Editing a nanobody against the VPS9 domain of human alsin

The target is the VPS9 domain of human alsin: KQPDIALLGFLGVQRKFWPATLSILGESKKVLPTTKDACFASAVECLQQISTTFTPSDKLKVIQQTFEEISQSVLASLHEDFLWSMDDLFPVFLYVVLRARIRNLGSEVHLIEDLMDPYLQHGEQGIMFTTLKACYYQIQREKLN

The starting nanobody, numbered sequentially rather than by an antibody scheme, is: EVQLLESGGGEVQPGGSLRLSCAASGFTFSSYFMSWYRQAPGKQREWVSTIFSLGITNYAESVKGRFTISRDNAKNTLYLQMSSLRAEDTAVYYCARSAFLSTPDKLTLVNPVWGQGTLVTVKP

A model of the two together, with the target as the first chain:
């Protein structure tokens, strides 16, 4: 498990995203830095399984399930339906991706992009995969921080 | 009130080009991912393309390489540049503000706001 200090150092370049992430997680419960390690733990564990699945379809299911885990974590705090803007969604998913520490994330993204069934790329799964792809490219741009 | 208004549709010859616009008002345009959909007569509405607030794009396989989605956040406007048009591209094109909705049952993609549509006709 990566120490929070190293993760915060990386995310320091992206600190403008932290207020939105913390706002989503705890309007009624302020998330302390040490308690952030528990945030979205189920989503992190879910996303890590992308490396143990074989087909693009199964990897897309892992991605979709990861979004579902994030959704359930947020709903537990808010007690009402929640409509995600991209400014809400991207920082949270990026945090989960960083915490998951997927070895060869680029290879996973490339495999899905090249081989996913076109039928599956419509709607929810396509947008969810595009969000993962965006996270990967953002991580590549931020690697010097 | 939230509004989306498409324009730029018309008749075009096969192989031609059109640029669709979608003027947005009543919300913080730059904060949302935006999509284009199309609906041919008698067919289900189908997804064409999505652009995220950070400029990342995704396209339906049938339009990749021919269509380009873009946005101008200063003008609150979404665009679809269509090139190499074909008869099967004939449809009413709609812009939509897309979002995910979390409910206790599931997370779903919703399009809570749609434009009125603009007709694109590619002559046979």
């Amino acid at each position: 498990k990566q120490p929070d200090i190293a993760l915060l150092g990386f995310l320091g370049v992206q600190r403008k995203f932290w207020p939105a992430t913390l706002s989503i997680l705890g309007e009624s419960k302020k998330v302390l830095p040490t308690t952030k390690d528990a945030c979205f733990a189920s989503a992190v564990e879910c996303l890590q399984q992308i490396s143990t699945t074989f087909t693009p379809s199964d990897k897309l299911k892992v991605i979709q399930q990861t979004f579902e885990e994030i959704s359930q974590s947020v709903l537990a705090s808010l007690h009402e339906d929640f409509l995600w803007s991209m400014d809400d969604l991207f920082p949270v998913f990026l945090y989960v991706v960083l915490r998951a520490r997927i070895r060869n994330l680029g290879s996973e993204v490339h495999l899905i992009e090249d081989l996913m069934d076109p039928y599956l790329q419509h709607g929810e799964q396509g947008i969810m995969f595009t969000t993962l792809k965006a996270c990967y490219y953002q991580i590549q741009r931020e690697k010097l921080n | 009130e939230v509004q989306l208004l498409e324009s730029g549709g018309g008749e075009v010859q096969p192989g031609g080009s059109l640029r669709l616009s979608c003027a947005a008002s009543g919300f913080t345009f730059s904060s949302y991912f935006m999509s284009w959909y199309r609906q041919a007569p008698g067919k289900q509405r189908e997804w064409v393309s999505t652009i995220f607030s950070l400029g990342i794009t995704n396209y339906a396989e049938s339009v990749k390489g021919r269509f380009t989605i873009s946005r101008d956040n200063a003008k609150n406007t979404l665009y679809l540049q269509m090139s190499s048009l074909r008869a099967e591209d004939t449809a009413v094109y709609y812009c939509a503000r897309s979002a995910f909705l979390s409910t206790p049952d599931k997370l779903t993609l919703v399009n809570p706001v749609w434009g009125q549509g603009t007709l694109v006709t590619v002559k046979p």

All structures and binding outcomes here are computer predictions, not measurements.

What happens when the binder takes S to G at position 102 and D to E at 105, both in CDR3? Its S102 hydrogen-bonds to target S71 and W84 and rests against L75, while its D105 has no lasting contact. The pair scores below the starting design, which remains the running best. Glycine keeps only an existing backbone bond to target F82, and the glutamate just grazes target Q72. Losing the serine hydroxyl is the likely cost, though the edits are not tested separately.

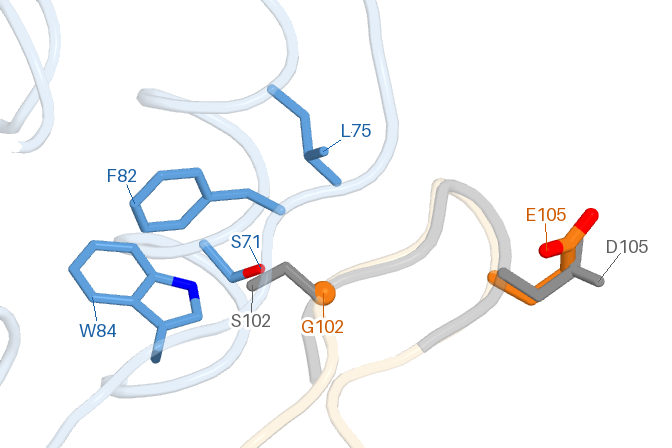
S to G at 102 and D to E at 105, with old side chains gray, new ones orange, and target S71, L75, F82 and W84 blue. Only one of the repeated predictions is pictured each time, with dashes for its possible hydrogen bonds; the discussion ignores those that don't recur across predictions.

How does the binder fare with F to I at position 52, F to K at 100 and S to D at 102? Its F52 lies against target M86, I127, T130 and T131, its F100 sits among target W84, L89, E124, I127 and M128, and its S102 makes the bonds just described. The variant ranks far lower and is dropped. It cannot be placed reliably on the target, so its contacts are unknown. Putting a charge into the largely hydrophobic site around position 100 is one plausible cause.

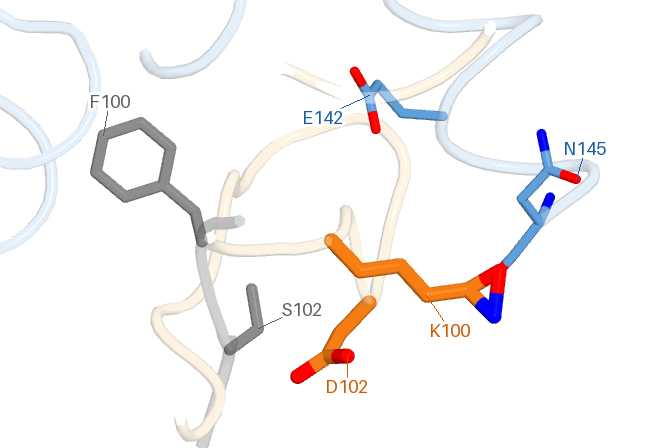
F to K at 100 and S to D at 102, with the earlier binder overlaid on the new pose and target E142 and N145 drawn.

What about F to W at position 100 alone? Besides occupying that hydrophobic site, the phenylalanine forms a backbone hydrogen bond with target W84. The edit is predicted to be beneficial and joins the running best. Tryptophan keeps the same bond and neighbors, although binder F33 loses touch with target I127. The larger ring probably fills the site more completely.

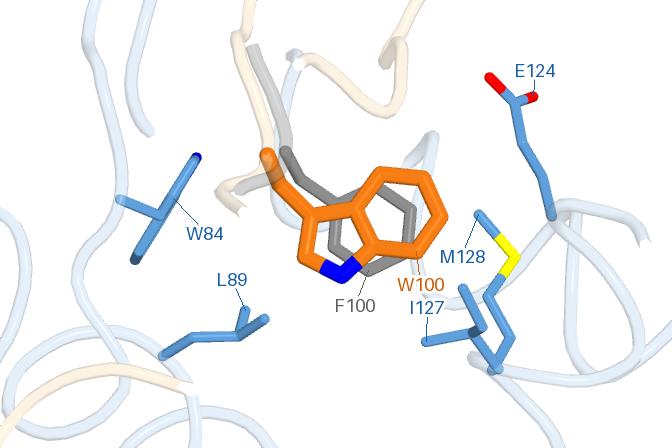
F to W at 100, among target W84, L89, E124, I127 and M128.

What comes of S to K at position 53, N to D at 58 and P to E at 112? Of these binder residues, only N58 in CDR2 reaches the target, brushing Q121, G126 and T130. The combination is computed to be unfavorable and is set aside. The lysine meets target D87, the aspartate hydrogen-bonds to T130 and the glutamate skims L83, but binder W100 no longer presses against target W84. That loss may outweigh the gains, though no single edit can be blamed.

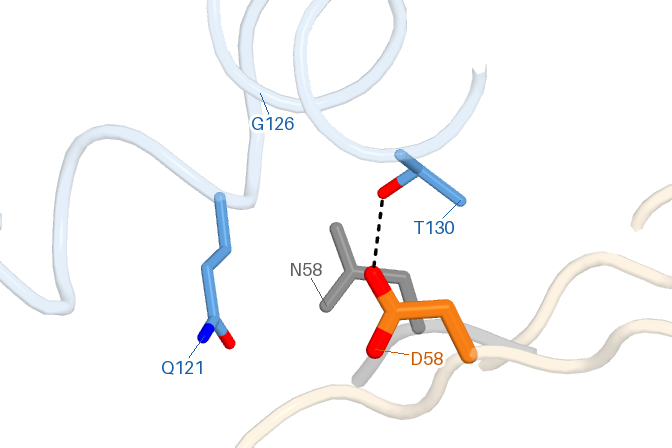
N to D at 58, beside target Q121, G126 and T130.

Does S to R at position 31, in CDR1, make a difference? In the running best, this serine only lightly contacts target S85, M86 and D87. The edit is predicted to be neutral and is not kept. Arginine forms a salt bridge with target D87 but also approaches the positively charged target K1, so attraction and repulsion may cancel.

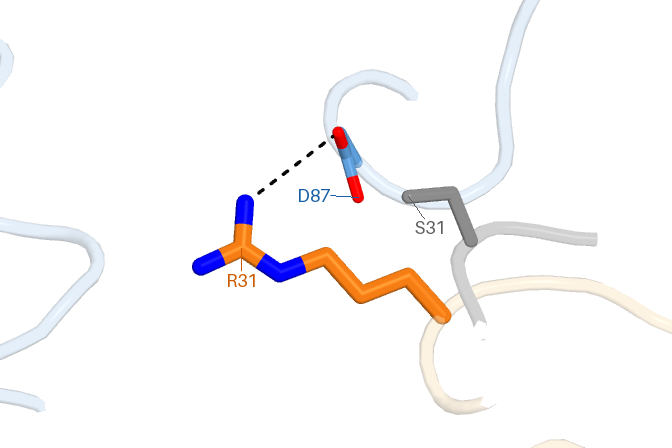
S to R at 31, with target D87.

How do I to V at position 56 and T to A at 57 compare with the running best? In CDR2, the isoleucine leans on target T130 and A134, and the threonine has no stable partner. The pair ranks higher, and both edits are carried forward. Valine retains the isoleucine's contacts, while alanine just reaches target T130. Smaller side chains may sit more easily against this target helix, but the contacts change too little to explain the gain.

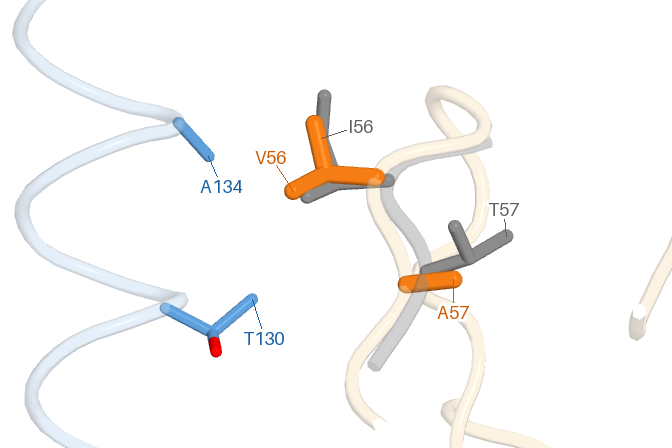
I to V at 56 and T to A at 57, near target T130 and A134.

What follows from W to F at position 100 together with S to A at 102? The tryptophan fills the hydrophobic site, and the serine hydrogen-bonds to target S71 and W84 while touching L75 and F82. This variant scores below the running best and is discarded. Phenylalanine keeps the same neighbors, and alanine still meets target L75 and F82 but cannot make the hydroxyl's bonds. Both edits may contribute, since phenylalanine has already ranked lower than tryptophan here.

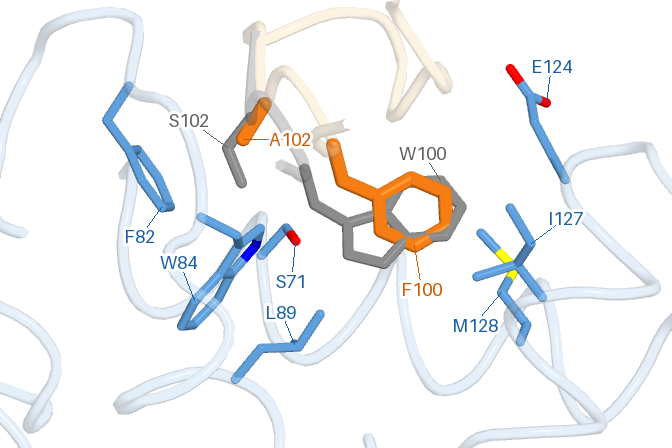
W to F at 100 and S to A at 102, with target S71, F82, W84, L89, E124, I127 and M128.

Where do N to R at position 58, L to W at 101 and S to T at 102 leave the design? The asparagine bonds to the backbone of target G126 and touches T130, the leucine rests on target L83, and the serine bridges target S71 and W84. The set is predicted to be strongly deleterious and is not adopted. No dependable binding arrangement emerges. Each replacement is bulkier, so crowding is a reasonable guess, but its source cannot be identified.

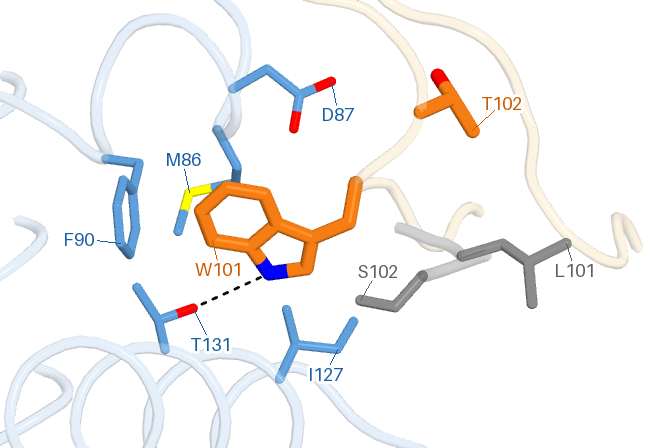
L to W at 101 and S to T at 102, with the earlier binder overlaid on the new pose and target M86, D87, F90, I127 and T131 drawn.

What is the effect of F to V at position 52, S to K at 53 and P to R at 104? The phenylalanine covers target M86, I127, T130 and T131, the serine grazes M86, and the proline's backbone bonds to Q72. The variant scores above the running best and replaces it. Valine touches only target T130, while lysine lies along M86 and F90 and forms a salt bridge with D87. Arginine keeps the backbone bond. Binder F33 gains target S85 and L89, and binder L54 shifts from target F90 to Y137. The same lysine appeared in an unfavorable combination earlier, so a smaller neighbor may let CDR2 settle differently, though the credit belongs to the group.

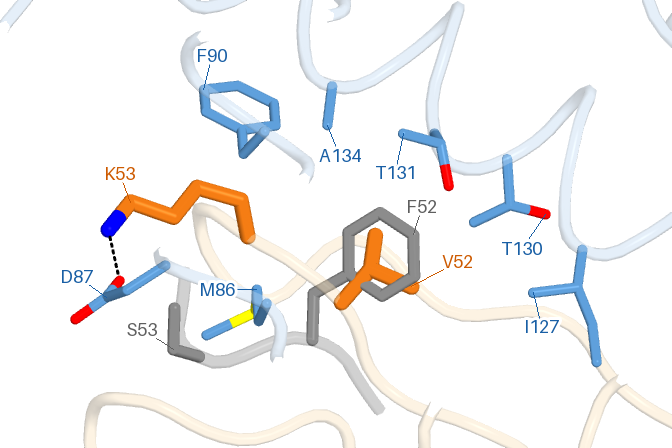
F to V at 52 and S to K at 53, with target M86, D87, F90, I127, T130, T131 and A134.

What does V to T at position 52 do? The valine sits against target T130, and threonine has nearly the same shape, with a hydroxyl replacing a methyl. The edit is computed to be highly unfavorable, so valine stays. Threonine contacts target A134 instead, and binder S31 loses its hydrogen bonds to target M86 and D87. A polar group here probably unsettles the fit, with effects that reach CDR1.

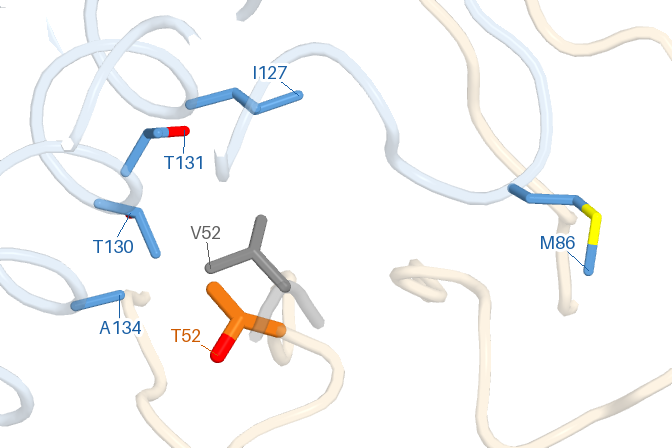
V to T at 52, with target M86, I127, T130, T131 and A134.

How does the design respond to K to M at position 53 and Y to Q at 59? The lysine pairs with target D87 and lies on M86 and F90, while the tyrosine skims target Q121. The variant ranks about level, and the running best is unchanged. Methionine gives up the salt bridge but keeps target M86 and F90 and adds T131 and A134. Glutamine remains marginal. Extra nonpolar contact may make up for the missing charge pair.

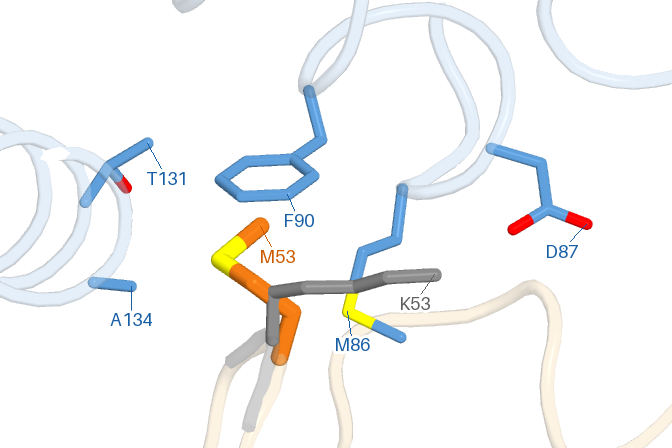
K to M at 53, with target M86, D87, F90, T131 and A134.

And V to N at position 52, again replacing the valine that meets target T130? This edit is predicted to be harmful and is left behind. Asparagine makes only glancing contact with target D87, T130, T131 and A134, and binder S31 again loses its hydrogen bonds to target M86 and D87. Together with the threonine result, this suggests that the position suits a nonpolar side chain.

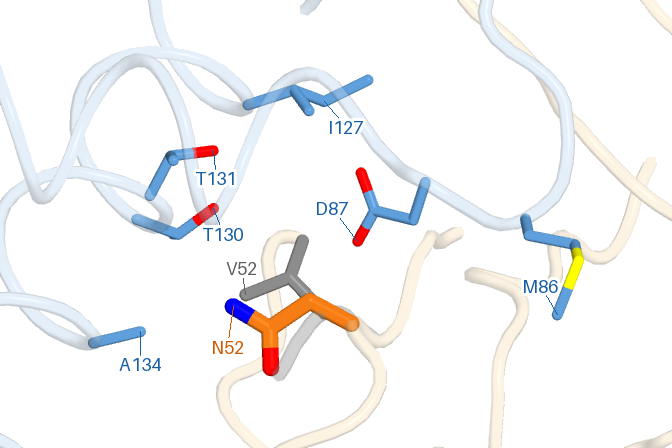
V to N at 52, with target M86, D87, I127, T130, T131 and A134.

What if V to F at position 52, K to S at 53 and W to F at 100 restore the starting residues? The valine touches target T130, the lysine engages M86, D87 and F90, and the tryptophan occupies the hydrophobic site. The result scores far below the running best, which stands. Binder F52 regains its broad contacts and F100 keeps the same neighbors, but the salt bridge disappears, as do the contacts of binder F33 with target S85 and L89 and of binder L54 with target Y137. Since binder R104 is still present, it seems unable to sustain the earlier gains without these residues.

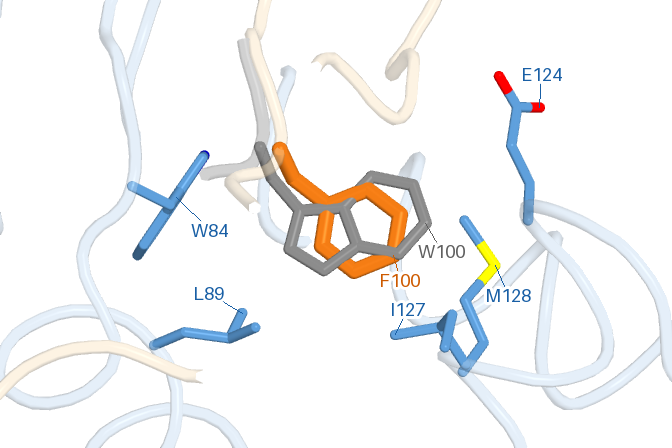
W to F at 100, among target W84, L89, E124, I127 and M128.

Do N to D at position 58 and K to G at 106 shift the ranking? The asparagine bonds to the backbones of target Q121 and G126 and touches T130, while the lysine only brushes target E68. The pair is predicted to be neutral and is not carried forward. Aspartate rests on target G126 and bonds to the backbone of I127, and glycine stays near E68. One set of polar contacts apparently substitutes for another.

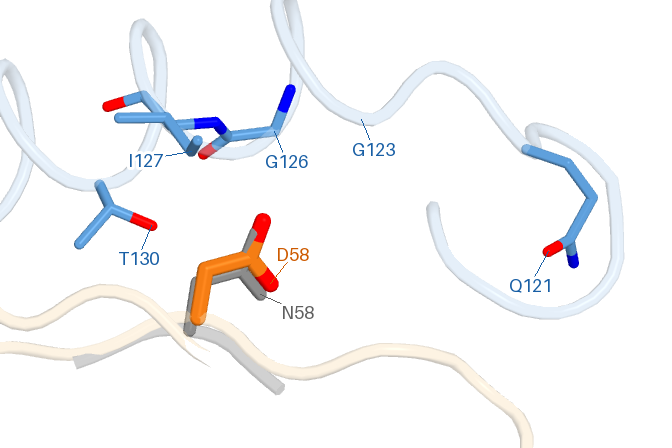
N to D at 58, with target Q121, G123, G126, I127 and T130.

What results from Y to V at position 32 and L to F at 101? The tyrosine, in CDR1, lies against target S85, and the leucine against target L83. The variant scores about the same as the running best, which is retained. Phenylalanine spreads across target D81, F82 and L83, but valine hardly reaches M86, and binder S31 loses a hydrogen bond to target D87. Gains along the target strand may offset losses in CDR1.

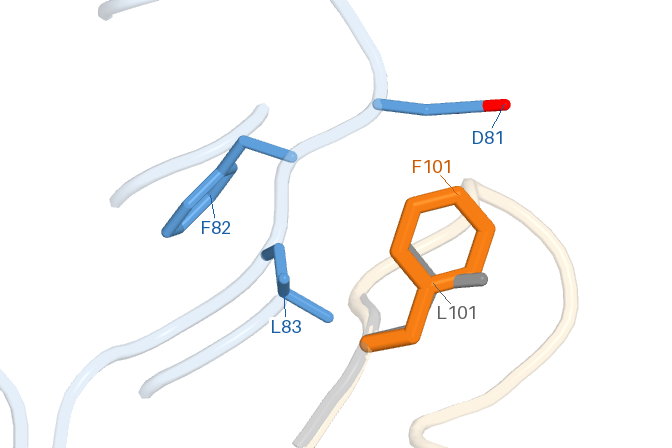
L to F at 101, beside target D81, F82 and L83.

How much does R to S at position 104 matter? The arginine hydrogen-bonds to target Q72 through its backbone. The edit is predicted to be harmless but offers no gain, so arginine remains. Serine lacks that bond and grazes target L75 and D81, while binder K106 picks up a salt bridge with target E124. The arginine side chain appears dispensable.

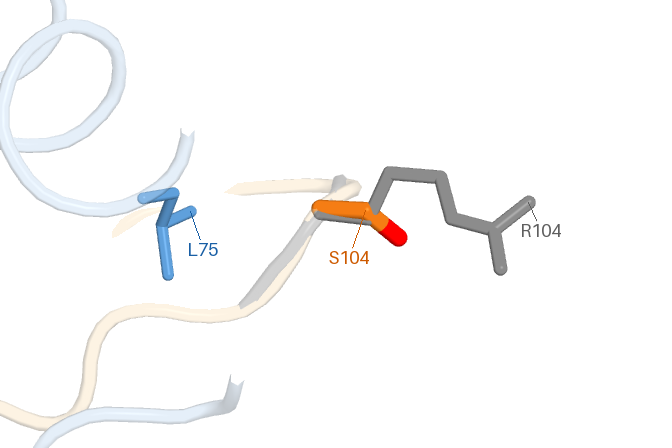
R to S at 104, with target L75.

Does Y to N at position 59 alter the picture? The tyrosine has only a faint contact with target Q121. The variant ranks alongside the running best and is not taken up. Asparagine has no persistent partner, and other binder residues trade a few contacts. As with glutamine earlier, the likely explanation is that this position lies at the rim of the interface.

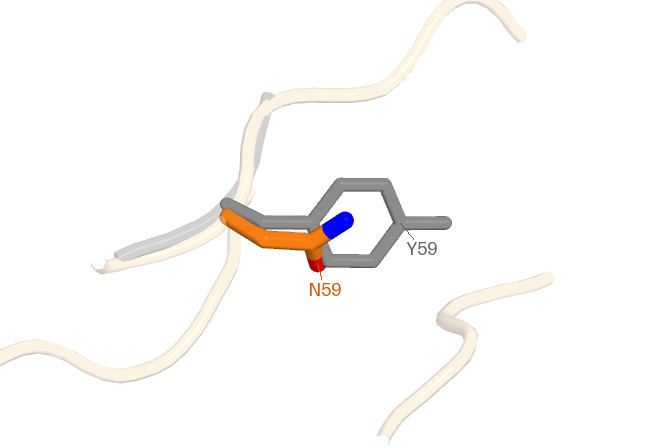
Y to N at 59, with no target residue near enough to draw.

What happens with Y to F at position 32, where the tyrosine rests on target S85? The edit is predicted to be neutral, and tyrosine is kept. Phenylalanine makes the same contact, which suggests that the ring provides it and the hydroxyl adds little.

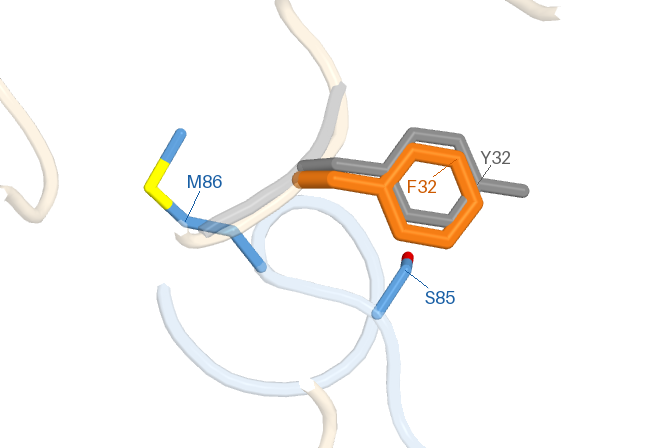
Y to F at 32, with target S85 and M86.

How do S to R at position 30 and T to F at 103 fare? The serine, in CDR1, skims target M86 and D87, and the threonine, in CDR3, leans on target D81. The pair scores slightly below the running best and is dropped. Both new residues keep the old partners, but binder L107 loses its backbone bond to target E68. The added bulk may nudge CDR3, although either edit could be responsible.

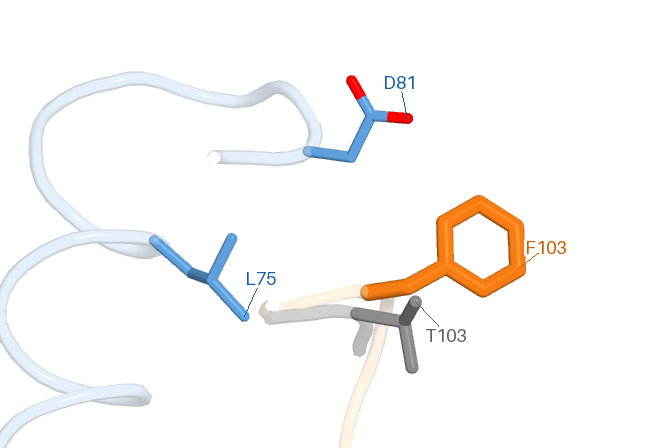
T to F at 103, with target L75 and D81.

The best design overall comes from the ninth trial and ranks far higher than the start. It carries F to V at position 52, S to K at 53, I to V at 56, T to A at 57, F to W at 100 and P to R at 104, and its interface is predicted with confidence.

Its sequence is: EVQLLESGGGEVQPGGSLRLSCAASGFTFSSYFMSWYRQAPGKQREWVSTIVKLGVANYAESVKGRFTISRDNAKNTLYLQMSSLRAEDTAVYYCARSAWLSTRDKLTLVNPVWGQGTLVTVKP

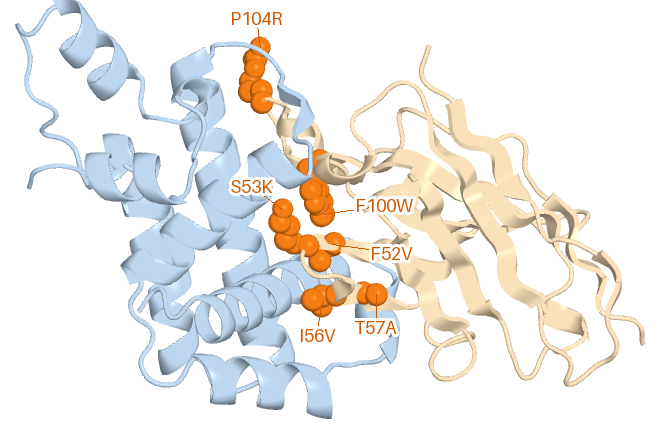
The whole final complex, with the target pale blue, the binder pale orange and side chains that differ from the start as orange spheres.

What does this target want from a binder? The predictions favor a CDR3 that pairs its backbone with the target strand at F82 and W84. Binder position 100 suits a large aromatic, preferably tryptophan, for the site lined by target W84, L89, I127 and M128. Serine is favored at binder position 102, where its hydroxyl reaches target S71 and W84. Every variant replacing it ranks lower, though each also carries other edits.

In CDR2, the predictions favor a small nonpolar valine at 52 alongside a long side chain at 53, lysine or methionine, that can lie across target M86 and F90. Valine at 56 with alanine at 57 is favored as a pair. In CDR1, the backbone bonds from binder S31 to target M86 and D87 appear worth preserving. Binder positions 32, 59, 104 and 106 tolerate the replacements tried, without gain.

The clearest thing to avoid is a polar side chain at binder position 52, even one shaped like valine. Combinations that put charges at 100 and 102, or extra bulk at 58, 101 and 102, are also predicted to be strongly harmful, and a new salt bridge alone does not ensure better predicted binding.